Side-chain swaps in a minibinder against a bacterial winged helix-turn-helix transcriptional regulator

Target sequence: MPSKLHKLKANAKARSPIVKAMAHPTRLLIMETLMNGERCVNDLTEMAGCDVTTLSKHLAVMKRSGLLACEKRGLNVYYQIACPCFAEFFRCIDLISKTHDTKLRCAC

Starting binder: NNQDAADAAGGNSPEALLFAAFADVLMVALIDLYEEGRVSKDQFLETARAILRAIRSFKRRRGRSSVVDEAEEFIEAVYEHVRNS

Predicted complex (target, then binder):
Amino acid sequence: MPSKLHKLKANAKARSPIVKAMAHPTRLLIMETLMNGERCVNDLTEMAGCDVTTLSKHLAVMKRSGLLACEKRGLNVYYQIACPCFAEFFRCIDLISKTHDTKLRCAC
Amino acid sequence: NNQDAADAAGGNSPEALLFAAFADVLMVALIDLYEEGRVSKDQFLETARAILRAIRSFKRRRGRSSVVDEAEEFIEAVYEHVRNS
């Protein structure tokens, strides 16, 4: 058992920069939004509160990494989570966040 | 290219590599909270089961990959250890 835990911790440490890069606030908002279904780029820019150029850069990175997929429908491009399995991880983050000390989040 | 060829032989698409990274990092965060007494055993087991469900769903939809198989092996072992303690 200790060897499996140590290997897991070593893998997580080695891979944490990739996860931290994806944990950008805008990208987390995109993920949360897409958990409720696909959205076109215009909807995402409105919800994210950033310009189309900035949003498109986030979407391109997320698509290139395999996190998102897109489909062109007429004049609109719709984005969705590439595999529902990633949505399960986002739900796990929510569960962990609820069990965390939330005092830091209430600093208004 | 040798790493690219090894990744392809193991079924390790960019998507699988990212998925395994999320699983590993999330599980370690959960373990740290549990060891610090900040989550209960029941909360730990529930969250770990959700992580394992996501892994198994990924494998069903995307097929076998060595990095995801390894993540599952290690996470499952930690889960079972806590469940039986």

All structures and binding outcomes here came from computation, not experiment.

1. The first variant swapped A to L at position 20 and L to M at position 30. Binder A20 had grazed target R15, and L30 had no steady partner. Predicted affinity fell, so the start remained the working design. M30 reached target I96, but contacts with target L5, K9 and L95 disappeared, perhaps outweighing that gain.

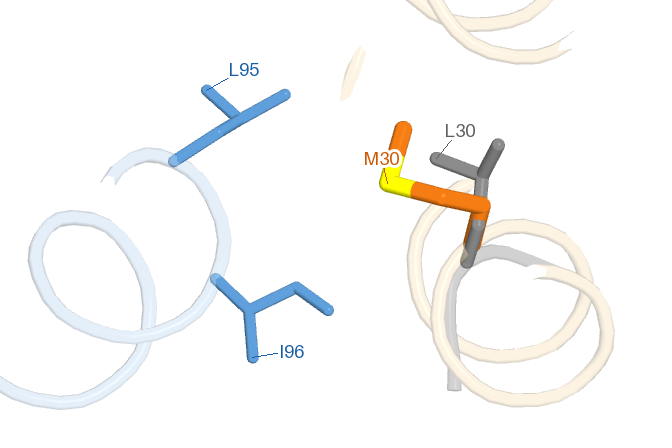
L to M at position 30 beside target L95 and I96, with the old side chain gray, the new orange and the target blue. These views use one predicted model apiece and draw its polar contacts as dashes; the text follows the consensus of the predictions, so the two can differ.

2. Next came D to S at position 24 and L to Q at position 26. D24 had touched target L8 and A12 and formed a salt bridge with R15; L26 had rested on target F89 and I93. The variant ranked far lower, with no reliable binding pose. Removing the charge or making a hydrophobic contact polar could each have been responsible.

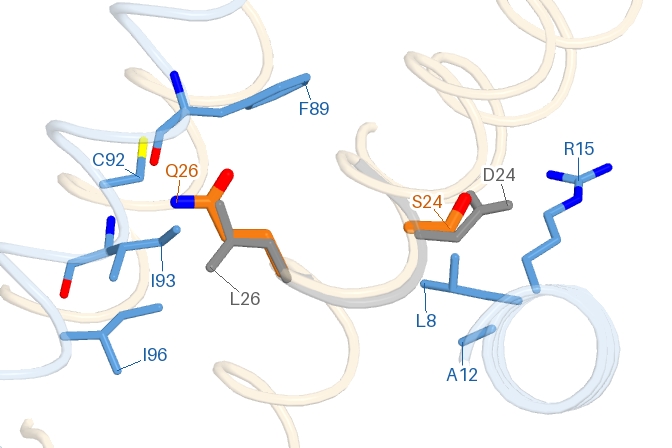
D to S at position 24 and L to Q at position 26, overlaid on the earlier pose near target R15, F89 and I93.

3. D to Y at position 24 accompanied R to S at position 61, replacing the partner of target R15 and a side chain lying against target C83 and P84. Predicted affinity dropped sharply. The binder could not be placed confidently, and the missing acid was again a suspect.

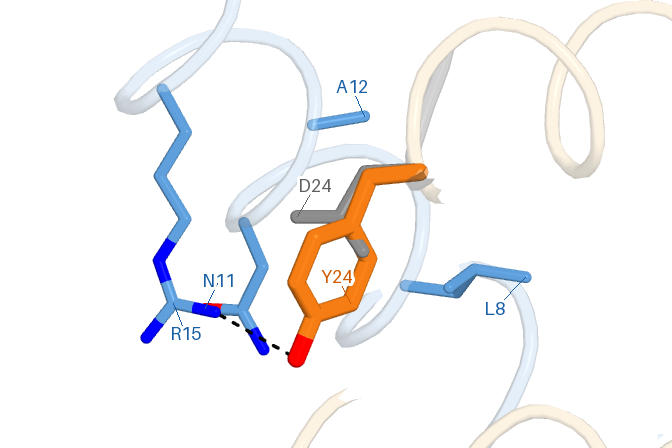
D to Y at position 24 near target L8, N11, A12 and R15.

4. A to Q at position 20, beside target R15, was paired with L to W at position 26, against target F89 and I93. The pair underperformed badly in silico. Its pose was uncertain, but tryptophan may have been too large for leucine's space.

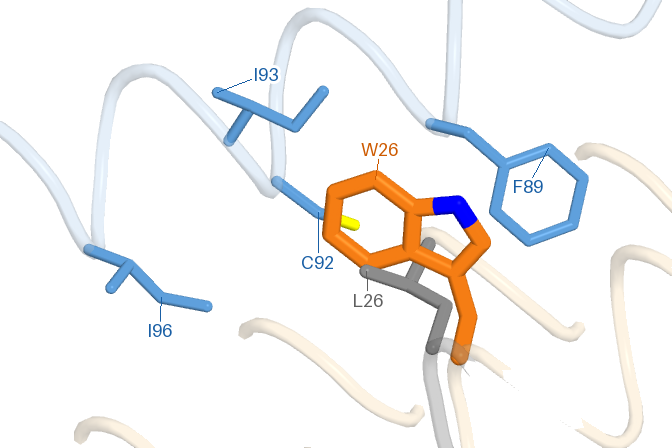
L to W at position 26 near target F89, I93 and I96.

5. This variant swapped E to M at position 15 and F to M at position 22. E15 had touched target G66 and F86, and F22 target V19, M22 and F89. It ranked higher and became the working design. Binder M15 kept the same partners, while binder M22 met target F86, F89 and F90. Flexible, uncharged methionines plausibly suited this aromatic patch.

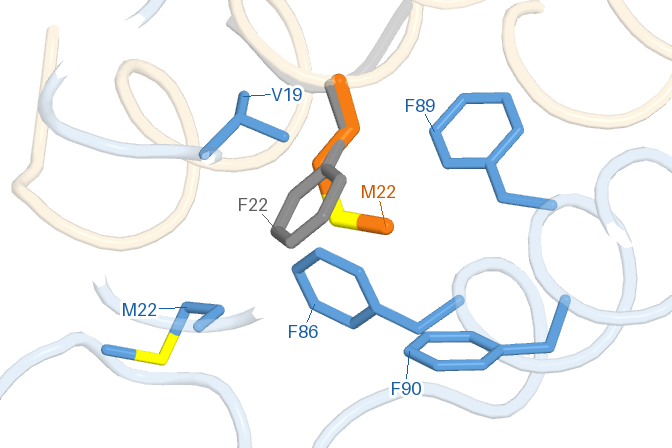
F to M at position 22 among target V19, M22, F86, F89 and F90.

6. F to Q at position 19 came with T to V at position 47. F19 had lain against target C85, F86 and F89, and T47 against target C92 and L95. Predicted affinity fell steeply. No dependable pose emerged, possibly because glutamine's polar amide was costly to bury among phenylalanines.

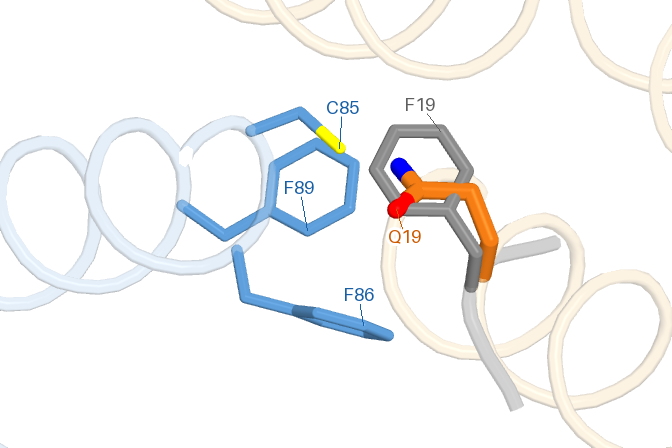
F to Q at position 19, overlaid on the earlier pose beside target C85, F86 and F89.

7. The next swaps were A to R at position 50 and F to L at position 74. A50 had brushed target E88 and C92, while F74 had contacted target K4, K7 and L8. Predicted affinity rose, and both were carried forward. L74 kept those partners and R50 touched the target only lightly, so the contacts did not explain the gain.

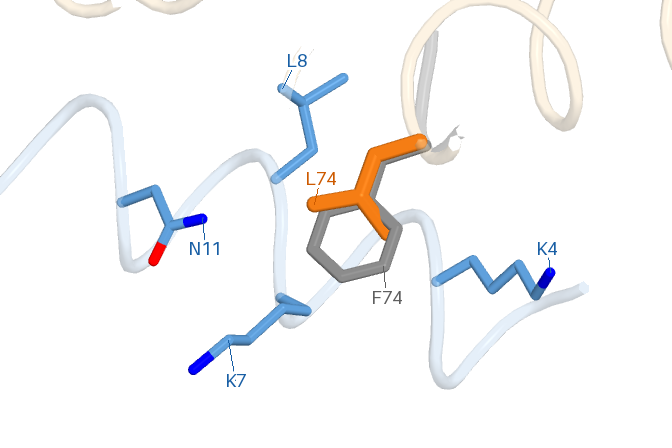
F to L at position 74 near target K4, K7 and L8.

8. A to Q at position 20, beside target R15, returned with L to A at position 33, where leucine had touched target I96, T99 and H100. The ranking hardly moved, and neither swap was kept. Q20 hydrogen-bonded to R15, which lost its salt bridges with binder D24 and E70, and A33 only grazed T99. New contacts, including a salt bridge from binder R50 to target E88, may have compensated.

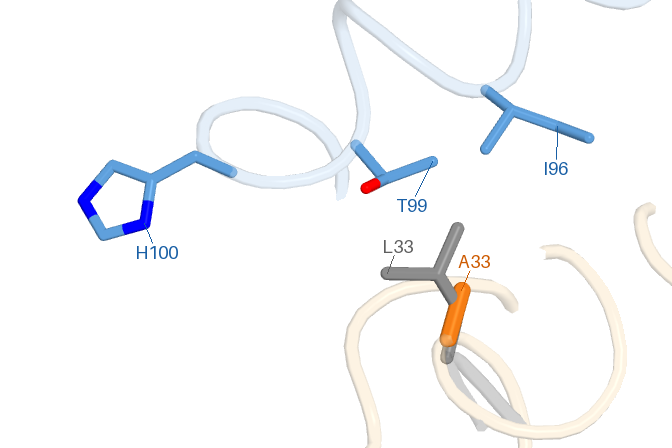
L to A at position 33 near target I96, T99 and H100.

9. M to F at position 15, against target G66 and F86, joined L to W at position 33, against target I96, T99 and H100. The variant ranked far lower. F15 retained both partners, whereas W33 retained only I96. Since alanine had been tolerated at position 33, added bulk at either site seemed a likelier cause than lost contacts.

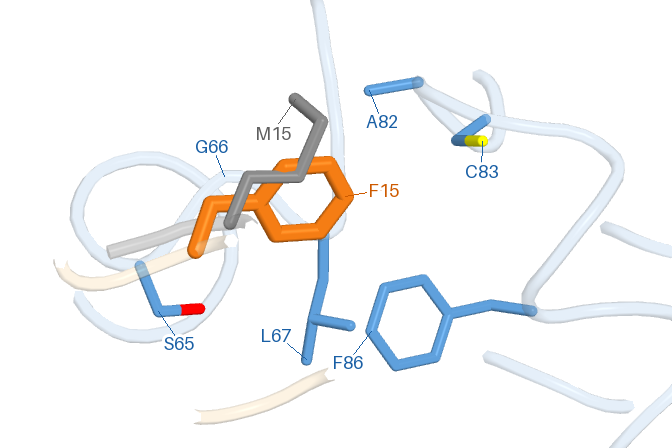
M to F at position 15 near target G66, L67 and F86.

10. E to K at position 35 and E to Y at position 70 replaced acids paired with target K9 and R15, respectively; E70 had also hydrogen-bonded to target N11. The variant underperformed in silico. K35 put a positive charge near K9, and Y70 merely skimmed target K7 and N11. Poorer charge matching probably hurt, although binder D32 took over the bridge to K9.

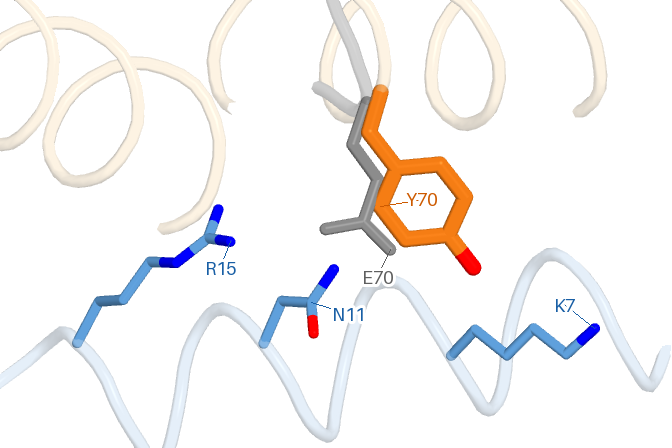
E to Y at position 70 near target K7, N11 and R15.

11. F to Q at position 19, against target C85, F86 and F89, was combined with R to A at position 50, at the edge of target E88, C92 and L95. The fall in predicted affinity was large. Q19 held only F89, and A50 grazed E88 and C92. Both glutamine variants suggested that position 19 needed a nonpolar side chain, though neither isolated that swap.

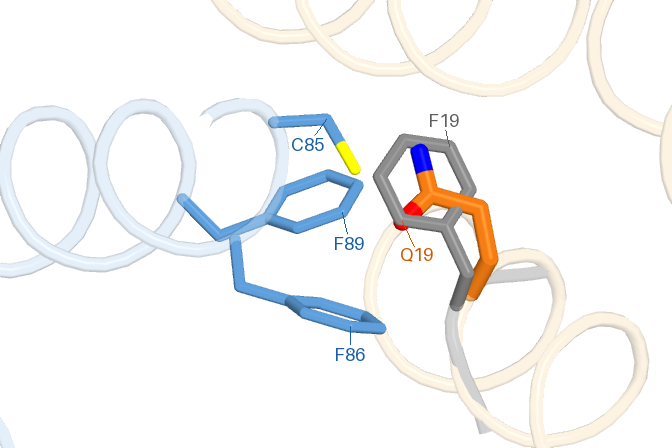
F to Q at position 19 near target C85, F86 and F89.

12. I to L at position 31 and E to Q at position 35 altered a contact with target L5 and the salt bridge to target K9. Predicted affinity held level, and the working design stood. L31 still met L5, Q35 scarcely reached K9, and binder R50 paired with target E88. The K9 bridge appeared dispensable.

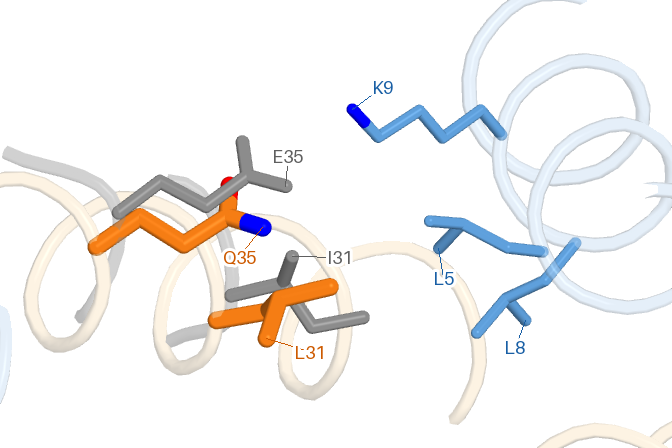
I to L at position 31 and E to Q at position 35 near target L5, L8 and K9.

13. F to M at position 19 was tried with D to E at position 24. F19 had contacted target C85, F86 and F89, and D24 target L8, A12 and R15. The variant ranked about the same and was set aside. Both replacements kept those partners, likely because they preserved the chemistry. E24 added a hydrogen bond to target N11, while binder E70 lost its bridge to R15.

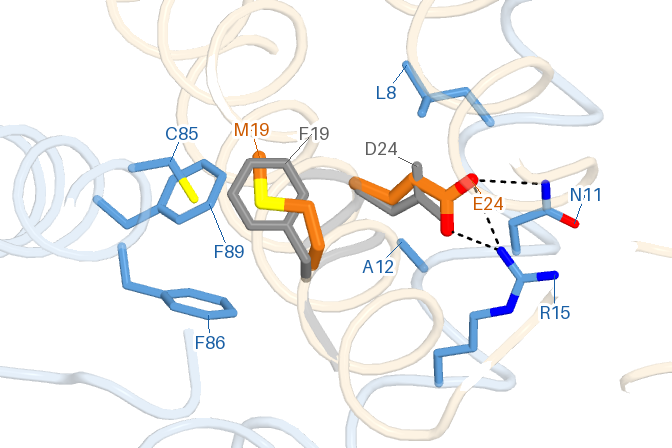
F to M at position 19 and D to E at position 24 near target N11, R15, F86 and F89.

14. F to V at position 19, against target C85, F86 and F89, came with F to Y at position 58, also against C85. This variant outperformed the working design in silico and replaced it. V19 kept F86 and F89, Y58 added target C83, binder A54 reached C85, and binder R50 bridged to target E88. The smaller valine may have let the neighboring helix settle closer, but neither swap was tested alone.

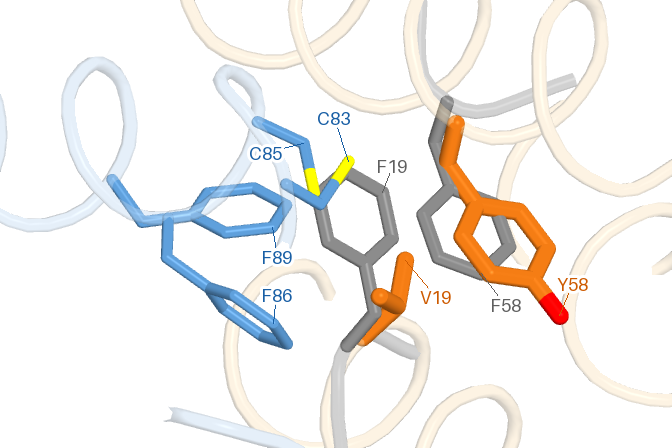
F to V at position 19 and F to Y at position 58 near target C83, C85, F86 and F89.

15. D to E at position 24, the partner of target R15, accompanied R to H at position 61, against target P84. Predicted affinity was essentially unchanged, and neither was adopted. E24 added target N11 and H61 added target C83, apparently to little effect.

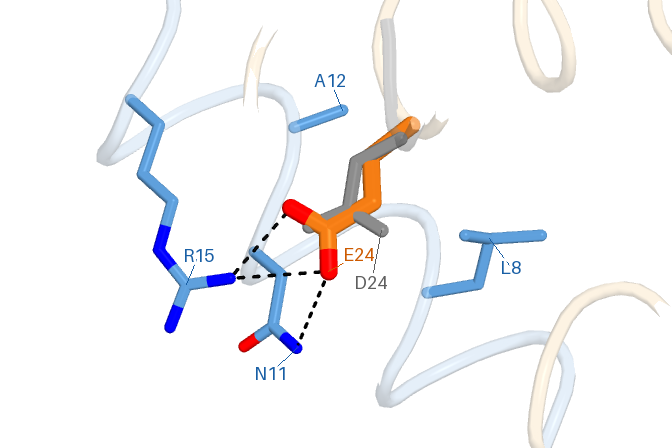
D to E at position 24 near target L8, N11, A12 and R15.

16. D to E at position 24, facing target R15, was paired with H to F at position 81, against target M1. The variant ranked level with the working design, which was retained. E24 again reached target N11 and F81 still touched M1, suggesting that either ring could serve there.

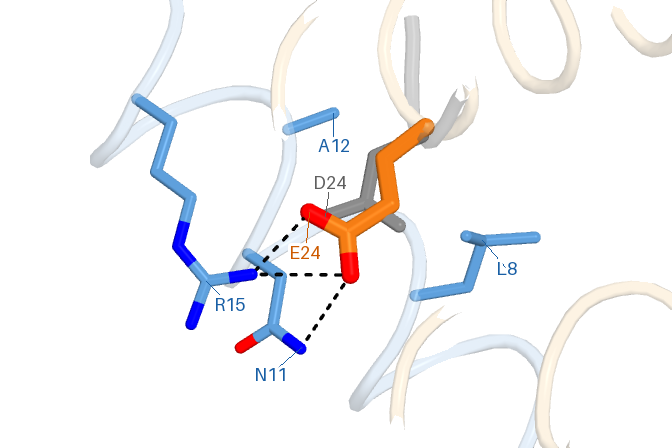
D to E at position 24 beside target L8, N11, A12 and R15.

The best design combined the swaps of variants 5, 7 and 14 and ranked far higher than the start, with a confidently predicted interface.

Final binder: NNQDAADAAGGNSPMALLVAAMADVLMVALIDLYEEGRVSKDQFLETARRILRAIRSYKRRRGRSSVVDEAEELIEAVYEHVRNS

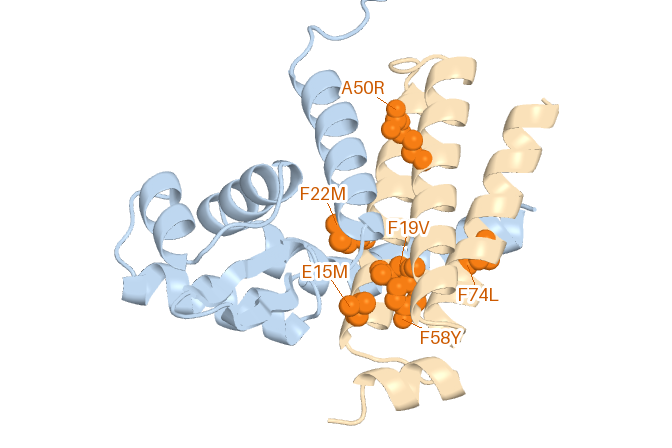
The final complex, with the target pale blue, the binder pale orange and the changed side chains as orange spheres.

The predictions favored a nonpolar binder face of moderate bulk: M15, L18, V19, M22 and L26 covered the patch around target F86, F89 and I93, with binder Y58 against target C83 and C85. Binder V25, V28 and L74 lined the target's first helix. Complementary charges flanked this packing, with acids at binder positions 24 and 70 facing target R15, and binder R50 facing target E88.

The predictions disfavored variants with glutamine at position 19 or 26, large aromatics at 15, 26 or 33, no acid at 24 or 70, or lysine at 35. Because every swap came paired with another, these preferences remained inferences.